# Substitutions in a nanobody against a Chloroflexota nucleotidyltransferase domain protein

The starting design is a 121-residue nanobody (VHH) modelled against a polymerase beta nucleotidyltransferase domain-containing protein from Chloroflexota, possibly just one domain of it.

Starting design: QVQLQESGGGLVQAGGSLRLSCAASGRSISGYSVGWYRQAPGKERELVATIGSNGNTAYADSVRGRFTIARDNAKNTVYLQMNSLNPEDTAVYYCNALLRDDELPKHYDYWGQGTQVTVSS

Target: MKTALHLTPAELEVYRRAALVPVKRARSEIRARRLRAWRAARKAAKILKTEFGAKRVAVFGSLIHPALFHEKSDIDLAVWGLDGRTYFKAVSVLLDIDPVISVDLVAMEDARPALRKRIADCGM

Computed backbone of the complex, before any changes:
Amino acid sequence: MKTALHLTPAELEVYRRAALVPVKRARSEIRARRLRAWRAARKAAKILKTEFGAKRVAVFGSLIHPALFHEKSDIDLAVWGLDGRTYFKAVSVLLDIDPVISVDLVAMEDARPALRKRIADCGM
Amino acid sequence: QVQLQESGGGLVQAGGSLRLSCAASGRSISGYSVGWYRQAPGKERELVATIGSNGNTAYADSVRGRFTIARDNAKNTVYLQMNSLNPEDTAVYYCNALLRDDELPKHYDYWGQGTQVTVSS
Repeated sequence: MKTALHLTPAELEVYRRAALVPVKRARSEIRARRLRAWRAARKAAKILKTEFGAKRVAVFGSLIHPALFHEKSDIDLAVWGLDGRTYFKAVSVLLDIDPVISVDLVAMEDARPALRKRIADCGM
Repeated sequence: QVQLQESGGGLVQAGGSLRLSCAASGRSISGYSVGWYRQAPGKERELVATIGSNGNTAYADSVRGRFTIARDNAKNTVYLQMNSLNPEDTAVYYCNALLRDDELPKHYDYWGQGTQVTVSS
């Protein structure tokens, strides 16, 4: 539920005059990185499904939690249906998904129970 | 066609360092992802470290912070610097060069012959 807060023109001008440009620029850059990360994640998921035979791919970690996503955040992907050799080949291919943003690929068949629970609770 | 030759393996005491080299011939490896794998007796071959064509790297958890992969495209060579070695690092180490075709769902990969690393306690 969202509660609307009505600010007077003077109160609004105080916020604007605070001139948090460095903070707004940093937040804008983080939003831009997050959008770029989502594009790379979708491309990686397509590669995993179409080229490596993955049965399912899910995003987890900071990419699905905007408050935790920051300027050095990576893409966390969970994948089902890859054997060990295929998984390693996929890791190597995904290194080039983006010049700056890295992919951390977790094979769910080998994931520890705590990580599996975290992905199930929060993955998309 | 790419041919890969590993070198730099040998016997080293625990805590020591080795530098493996993977020299490529036949074609430039600048467009390839190059990885180091290892296989200990009785175990399956596993990824140790890999470096993409753009220089991004990935490491197995067991070697993170101890091993460093680097590429020198001018020498057509990839290196694995191995520090703080322990007996569990004993294995045959293999180099792999991997090229993905953007147009087709086809991957080309090449393997070296392997080099033995033995870490004594």

Residues are numbered sequentially along each chain, without an antibody numbering scheme. The binder sits mainly on helices. Its framework residues Y37, E46 and L47 gather around target F88, CDR1 and CDR2 hydrogen-bond along target S92 to D98, and CDR3 reaches target I47, E51, F52, K89 and V93.

All structures and effects here are computed predictions, with no experimental confirmation. Each variant is made from and compared with the working design, the best one so far.

## R100E and D109E

What happens to affinity when R100E and D109E are introduced into the binder?

Result: Predicted affinity falls sharply. In CDR3, R100 forms a salt bridge with target E51 and lies against target I47 and V93, while binder D109 grazes target K89. The variant has no reliable pose. An acid facing E51 plausibly causes repulsion, though neither substitution is tested alone.

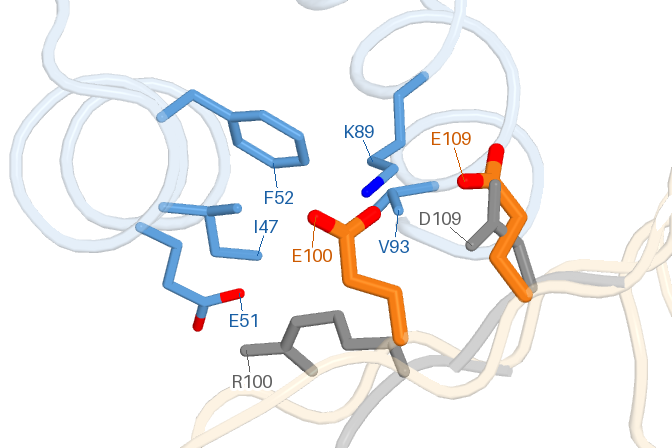
R100E and D109E overlaid on the earlier pose near target I47, E51 and K89, with old side chains gray, new ones orange and target residues blue. Throughout, dashed lines are the polar contacts of just the one model drawn; a bond that most other predictions lack is treated as absent in the text.

## N54S and R100Y

Are N54S and R100Y worth making in the binder?

Result: Probably not; binding is predicted to fall steeply. N54 in CDR2 hydrogen-bonds to target D96 and D98, and the variant cannot be placed with confidence. Tyrosine at binder position 100 offers bulk but no charge to pair with target E51, which may explain the loss.

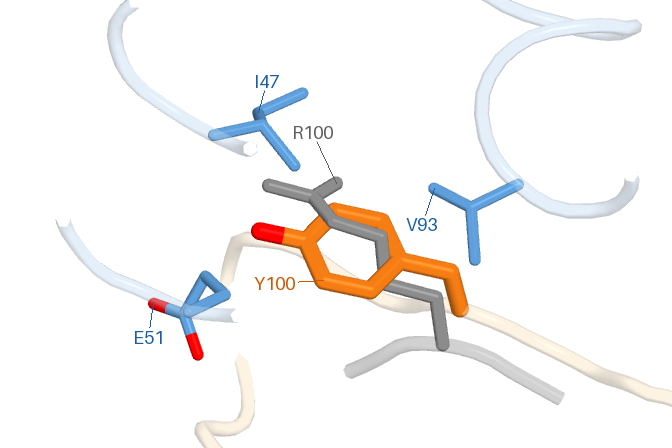
R100Y beside target I47, E51 and V93.

## I51P and L98F

Is the variant with I51P and L98F a stronger binder?

Result: No, it is predicted to be far weaker. Binder I51 only brushes target L95, and binder L98 rests on target K89. No dependable pose emerges. Proline could distort the backbone leading into CDR2, and phenylalanine could crowd CDR3, but their effects cannot be separated.

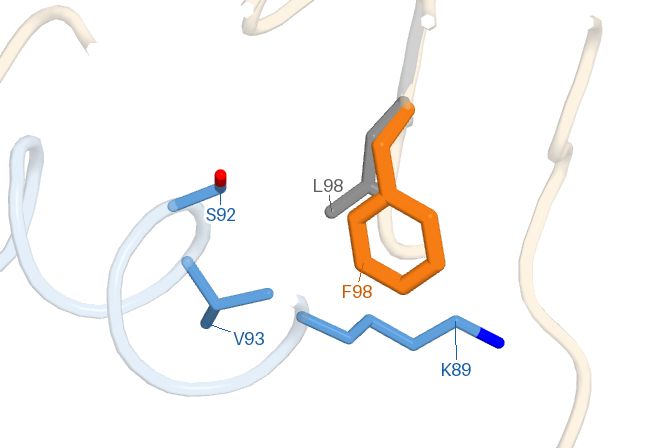
L98F overlaid on the earlier pose, with target K89, S92 and V93.

## N56H

Is N56H likely to strengthen binding?

Result: Yes, a gain is predicted. In CDR2, N56 touches target L95 and hydrogen-bonds to the target backbone at L95 and D98. Histidine bonds to the backbone at L95 and P99 and extends its contact to target V100, I101 and S102. The ring seems to suit this loop by covering more surface while remaining polar. N56H joins the working design.

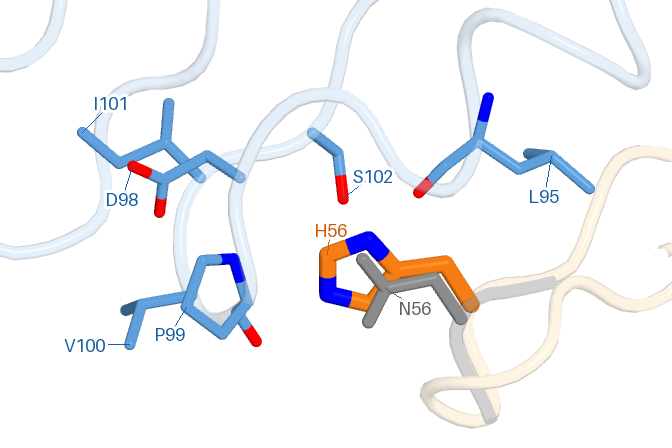
N56H among target L95 and D98 through S102.

## T50I and L98F

Would T50I and L98F disrupt binding to the target?

Result: Yes, predicted binding is weaker. Isoleucine at CDR2 position 50 touches target V91 and L95 but lacks the hydroxyl that bonded to target S92. Binder F98 adds contact with that serine, and binder D109 gains a salt bridge to target K89, while binder E46, H56 and H107 each lose some packing. The added hydrophobic bulk may not repay the lost hydrogen bond and altered fit.

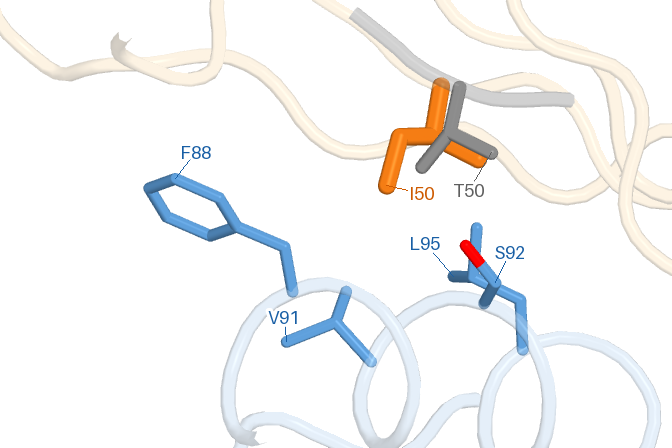
T50I with target F88, V91, S92 and L95.

## N54M and H107Y

How does affinity respond when the binder takes N54M and H107Y?

Result: Predicted affinity holds about steady. Binder M54 trades asparagine's hydrogen bonds for contact with target P99. In CDR3, Y107 keeps histidine's hydrogen bond to target E51 and its packing against target F52 and K89, and adds target V93. One polar ring apparently can stand in for another, although opposing effects could cancel. Neither substitution is kept.

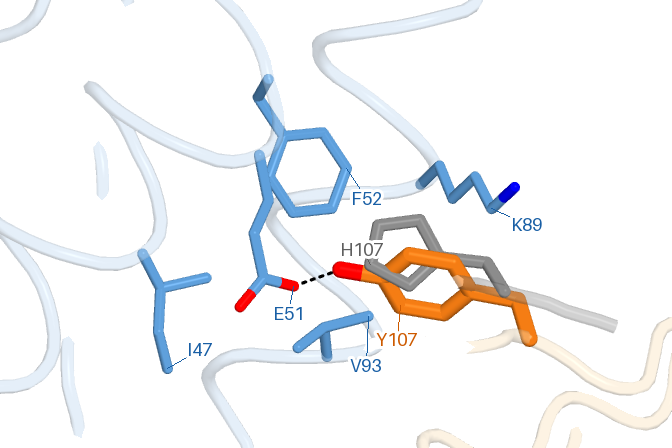
H107Y with target E51, F52, K89 and V93.

## R100L

True or false: with R100L, the binder no longer binds as well as the working design.

Result: True, it is predicted to bind far less well. Leucine could in principle match arginine's contact with target I47 and V93, but it cannot form the salt bridge to target E51. No convincing complex results, suggesting that hydrophobic contact is not enough here.

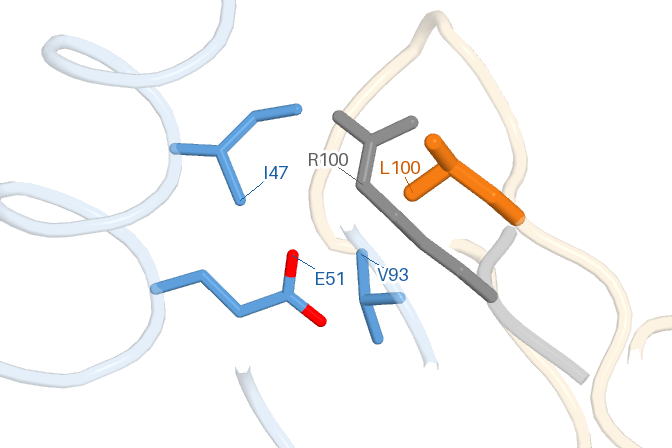
R100L near target I47, E51 and V93.

## G52K and N54D

What happens to affinity when G52K and N54D enter CDR2?

Result: Computed affinity drops heavily, and the binder's placement becomes uncertain. Binder G52 sits just within reach of target L95 and D96, where lysine may not fit. Aspartate at binder position 54 would put negative charge near target D96 and D98, both hydrogen-bond partners of the asparagine. Either change could be responsible.

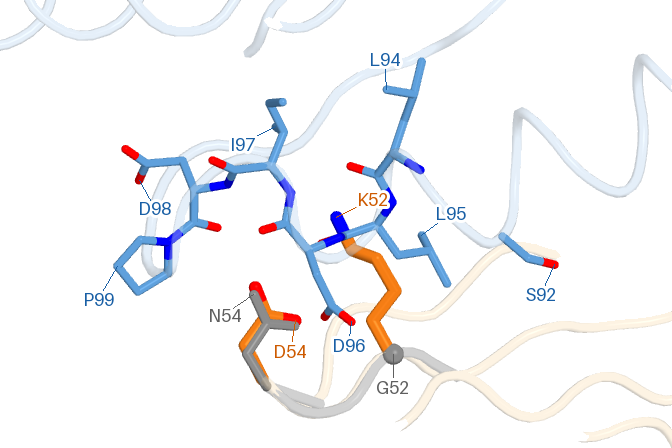
G52K and N54D overlaid on the earlier pose, near target L95, D96, D98 and P99.

## S33R and L98Y

Would S33R and L98Y be worthwhile for the binder?

Result: Probably not; a large loss of binding is predicted. In CDR1, the small S33 hydrogen-bonds to target D96 and the backbone of target S92, while binder L98 lies against target K89 and V93. The variant finds no trustworthy pose, perhaps because larger side chains hold it off this helix.

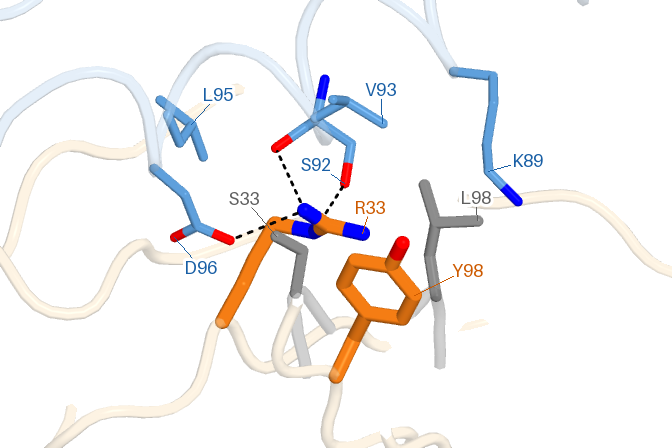
S33R and L98Y facing target K89, S92, V93 and D96.

## R100M

Is the R100M variant a stronger binder?

Result: No, it is modelled as much weaker, with no settled pose. Methionine resembles the long, flexible stem that arginine lays across target I47 and V93, but lacks its charged tip. Together with R100L, this points to the salt bridge with target E51 as the likely requirement.

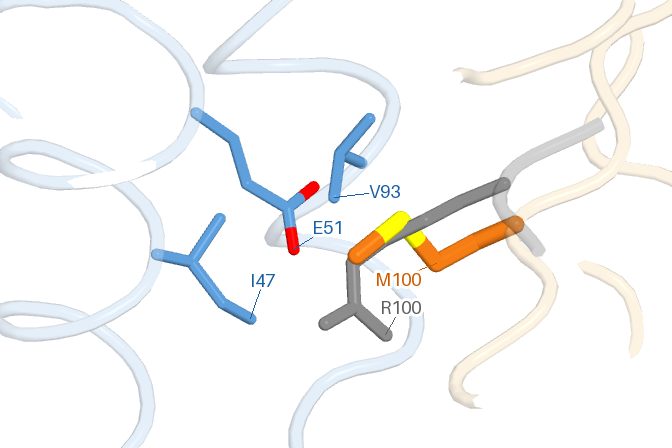
R100M alongside target I47, E51 and V93.

## S53N

Is S53N likely to improve binding?

Result: No, the prediction is about neutral. In CDR2, S53 hydrogen-bonds to target D96 through both backbone and side chain. Asparagine retains only the backbone bond, so the serine hydroxyl appears dispensable. The working design keeps S53.

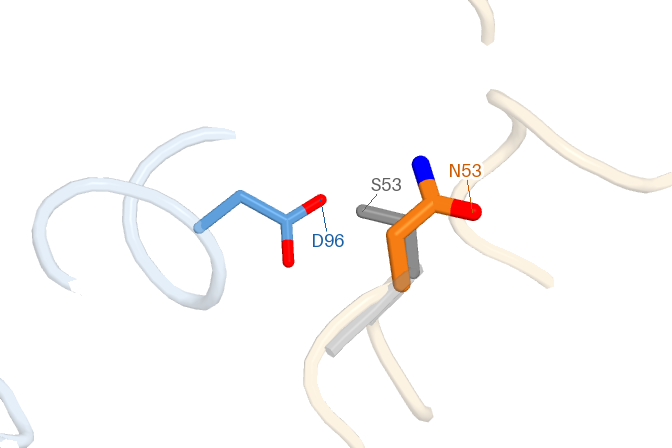
S53N next to target D96.

## G52R

Would G52R disrupt binding to the target?

Result: Yes, predicted binding is severely disrupted. Binder G52 makes only glancing contact with target L95 and D96. Arginine might seem a natural partner for that aspartate, yet no credible pose appears. As lysine also suggested, there may be no room for a long side chain, or CDR2 may need glycine's backbone freedom.

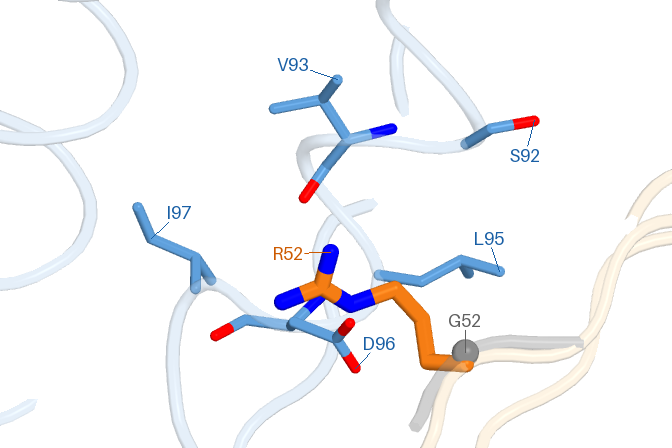
G52R overlaid on the earlier pose, with target S92, L95 and D96.

## S53R and P105R

True or false: with S53R and P105R, the binder binds less well than the working design.

Result: False; it is expected to bind about as well. Binder R53 keeps the backbone bond to target D96 and adds a salt bridge to it. In CDR3, R105 touches target E51 as proline did, but approaches the positive target K46. That repulsion, with contacts lost at binder S33 and N54, may offset the new bridge. The pair is not carried forward.

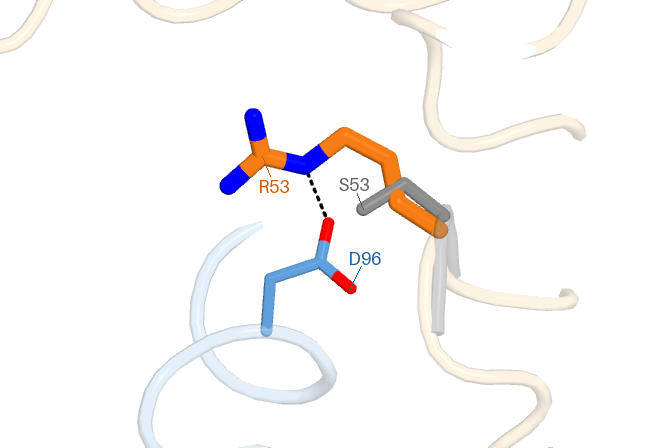
S53R beside target D96.

## S53I and L98Y

What happens to affinity with S53I and L98Y in the binder?

Result: Predicted affinity falls a long way. Binder I53 keeps the backbone bond to target D96 but loses the side-chain bond, and binder Y98 still meets target K89 and V93. Binder N96 and D109 gain polar contacts with K89, while binder S33 loses packing and N54 loses hydrogen bonds. These shifts do not clearly explain so large a drop. Since position 53 tolerates other changes, tyrosine is the likelier cause.

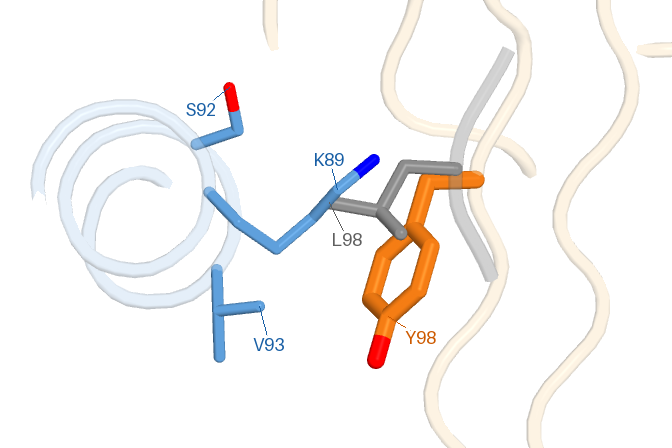
L98Y with target K89, S92 and V93.

## N54S and P105Q

Is it worth giving the binder N54S and P105Q?

Result: Probably, yes. A gain in binding is predicted. Binder S54 keeps its backbone bond to target D96, gives up asparagine's bonds to the target backbone and rests against target P99. Binder Q105 touches target E51 as before. Elsewhere, binder H56 shifts a backbone hydrogen bond from target L95 to D98, and binder D102 gains a salt bridge with target K43, although binder R100 also nears that positive charge. The benefit may come from the loops resettling, and both substitutions join the working design.

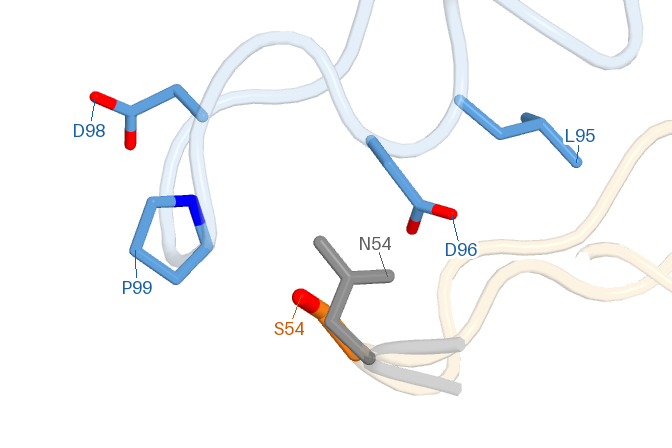
N54S near target L95, D96, D98 and P99.

## T50H and H107R

Do T50H and H107R make a stronger binder?

Result: No, they make a far weaker one in the prediction, with no well-defined pose. Binder T50 hydrogen-bonds to target S92 beside target L95, a space that may be too tight for histidine. Arginine at binder position 107 could still pair with target E51, but removes the ring against target F52 and brings positive charge toward target K89. Either could account for the loss.

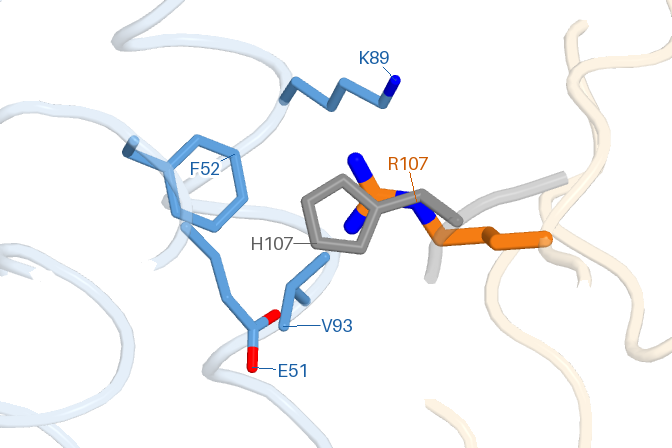
H107R overlaid on the earlier pose, with target E51, F52, K89 and V93.

## D102E and D109E

Are D102E and D109E likely to strengthen binding?

Result: Yes, stronger binding is predicted. Each CDR3 acid grows by a methylene group. Binder E102 preserves the salt bridge to target K43, and binder E109 forms one with target R85, where aspartate had no consistent partner. Extra reach is a plausible explanation, though neither change is isolated, and both are kept. This also suggests that R100E drove the earlier loss when paired with D109E.

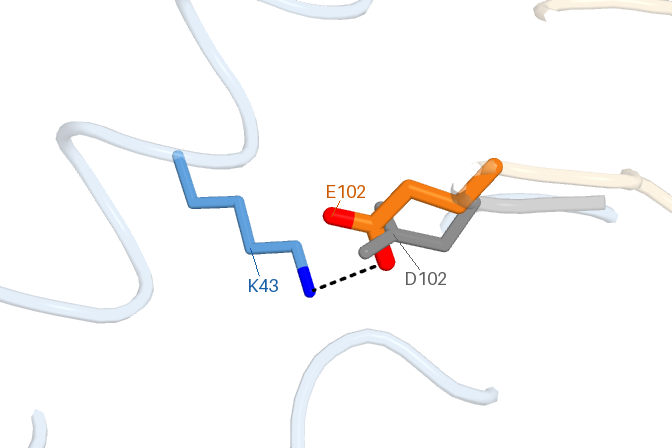
D102E with target K43.

## L98I and E109Q

Would L98I and E109Q disrupt binding to the target?

Result: Yes, modelled binding is much weaker. Binder I98 still touches target K89 but loses leucine's contact with target V93. Neutral binder Q109 gives up the salt bridge to target R85 and only skims K89. Both changes roughly preserve size, so branching, charge or both probably matter. Neither is kept.

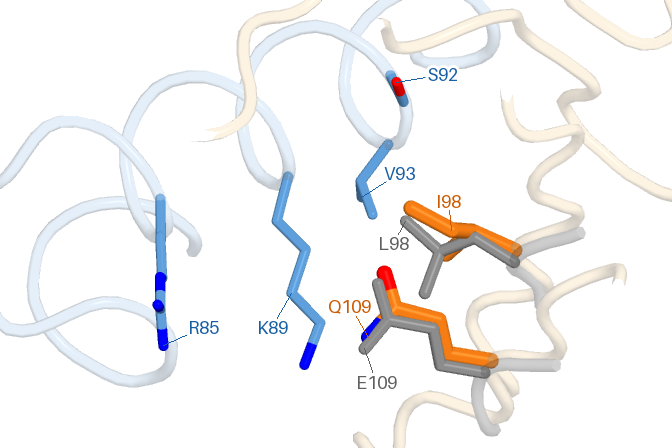
L98I and E109Q with target R85, K89, S92 and V93.

## The final design

The best design overall carries N54S, N56H, D102E, P105Q and D109E. It is predicted to bind far better than the starting design, and its interface is modelled with confidence.

Final design: QVQLQESGGGLVQAGGSLRLSCAASGRSISGYSVGWYRQAPGKERELVATIGSSGHTAYADSVRGRFTIARDNAKNTVYLQMNSLNPEDTAVYYCNALLRDEELQKHYEYWGQGTQVTVSS

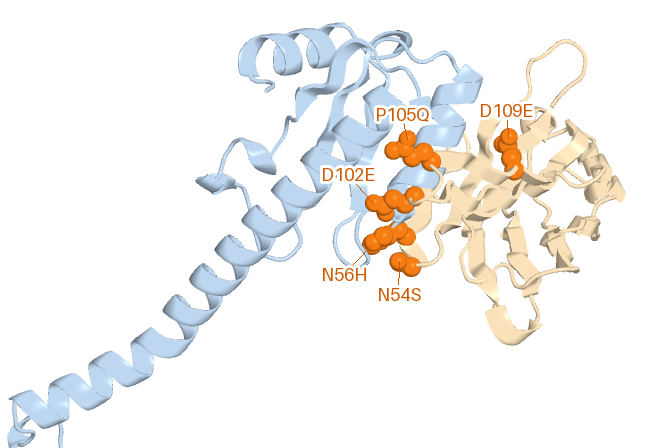
The whole final complex, with the target pale blue, the binder pale orange and side chains that differ from the start as orange spheres.

## What does this target want from a binder?

The predictions favor a CDR3 that matches the charges on the target's helices. The clearest requirement is binder R100, which pairs with target E51 while lying across I47 and V93. Glutamates at binder positions 102 and 109, favored as a pair, reach target K43 and R85. Leucine at binder position 98 fits against target K89 and V93, and a hydrogen-bonding ring at binder position 107 serves target E51 and F52.

Along target S92 to D96, the predictions favor small binder residues: S33, T50 and G52. Binder positions 53 and 54 are more permissive, while histidine at 56 covers the target loop around P99 and bonds to its backbone. Framework Y37, E46 and L47 contact target F88, but no substitution tests them.

The predictions argue most directly against removing the charge at binder position 100 or putting a long side chain at 52. On the evidence of paired substitutions only, they also discourage aromatic or beta-branched residues at 98, larger residues at 33 and 50, proline at 51, arginine at 107 and loss of the acid at 109.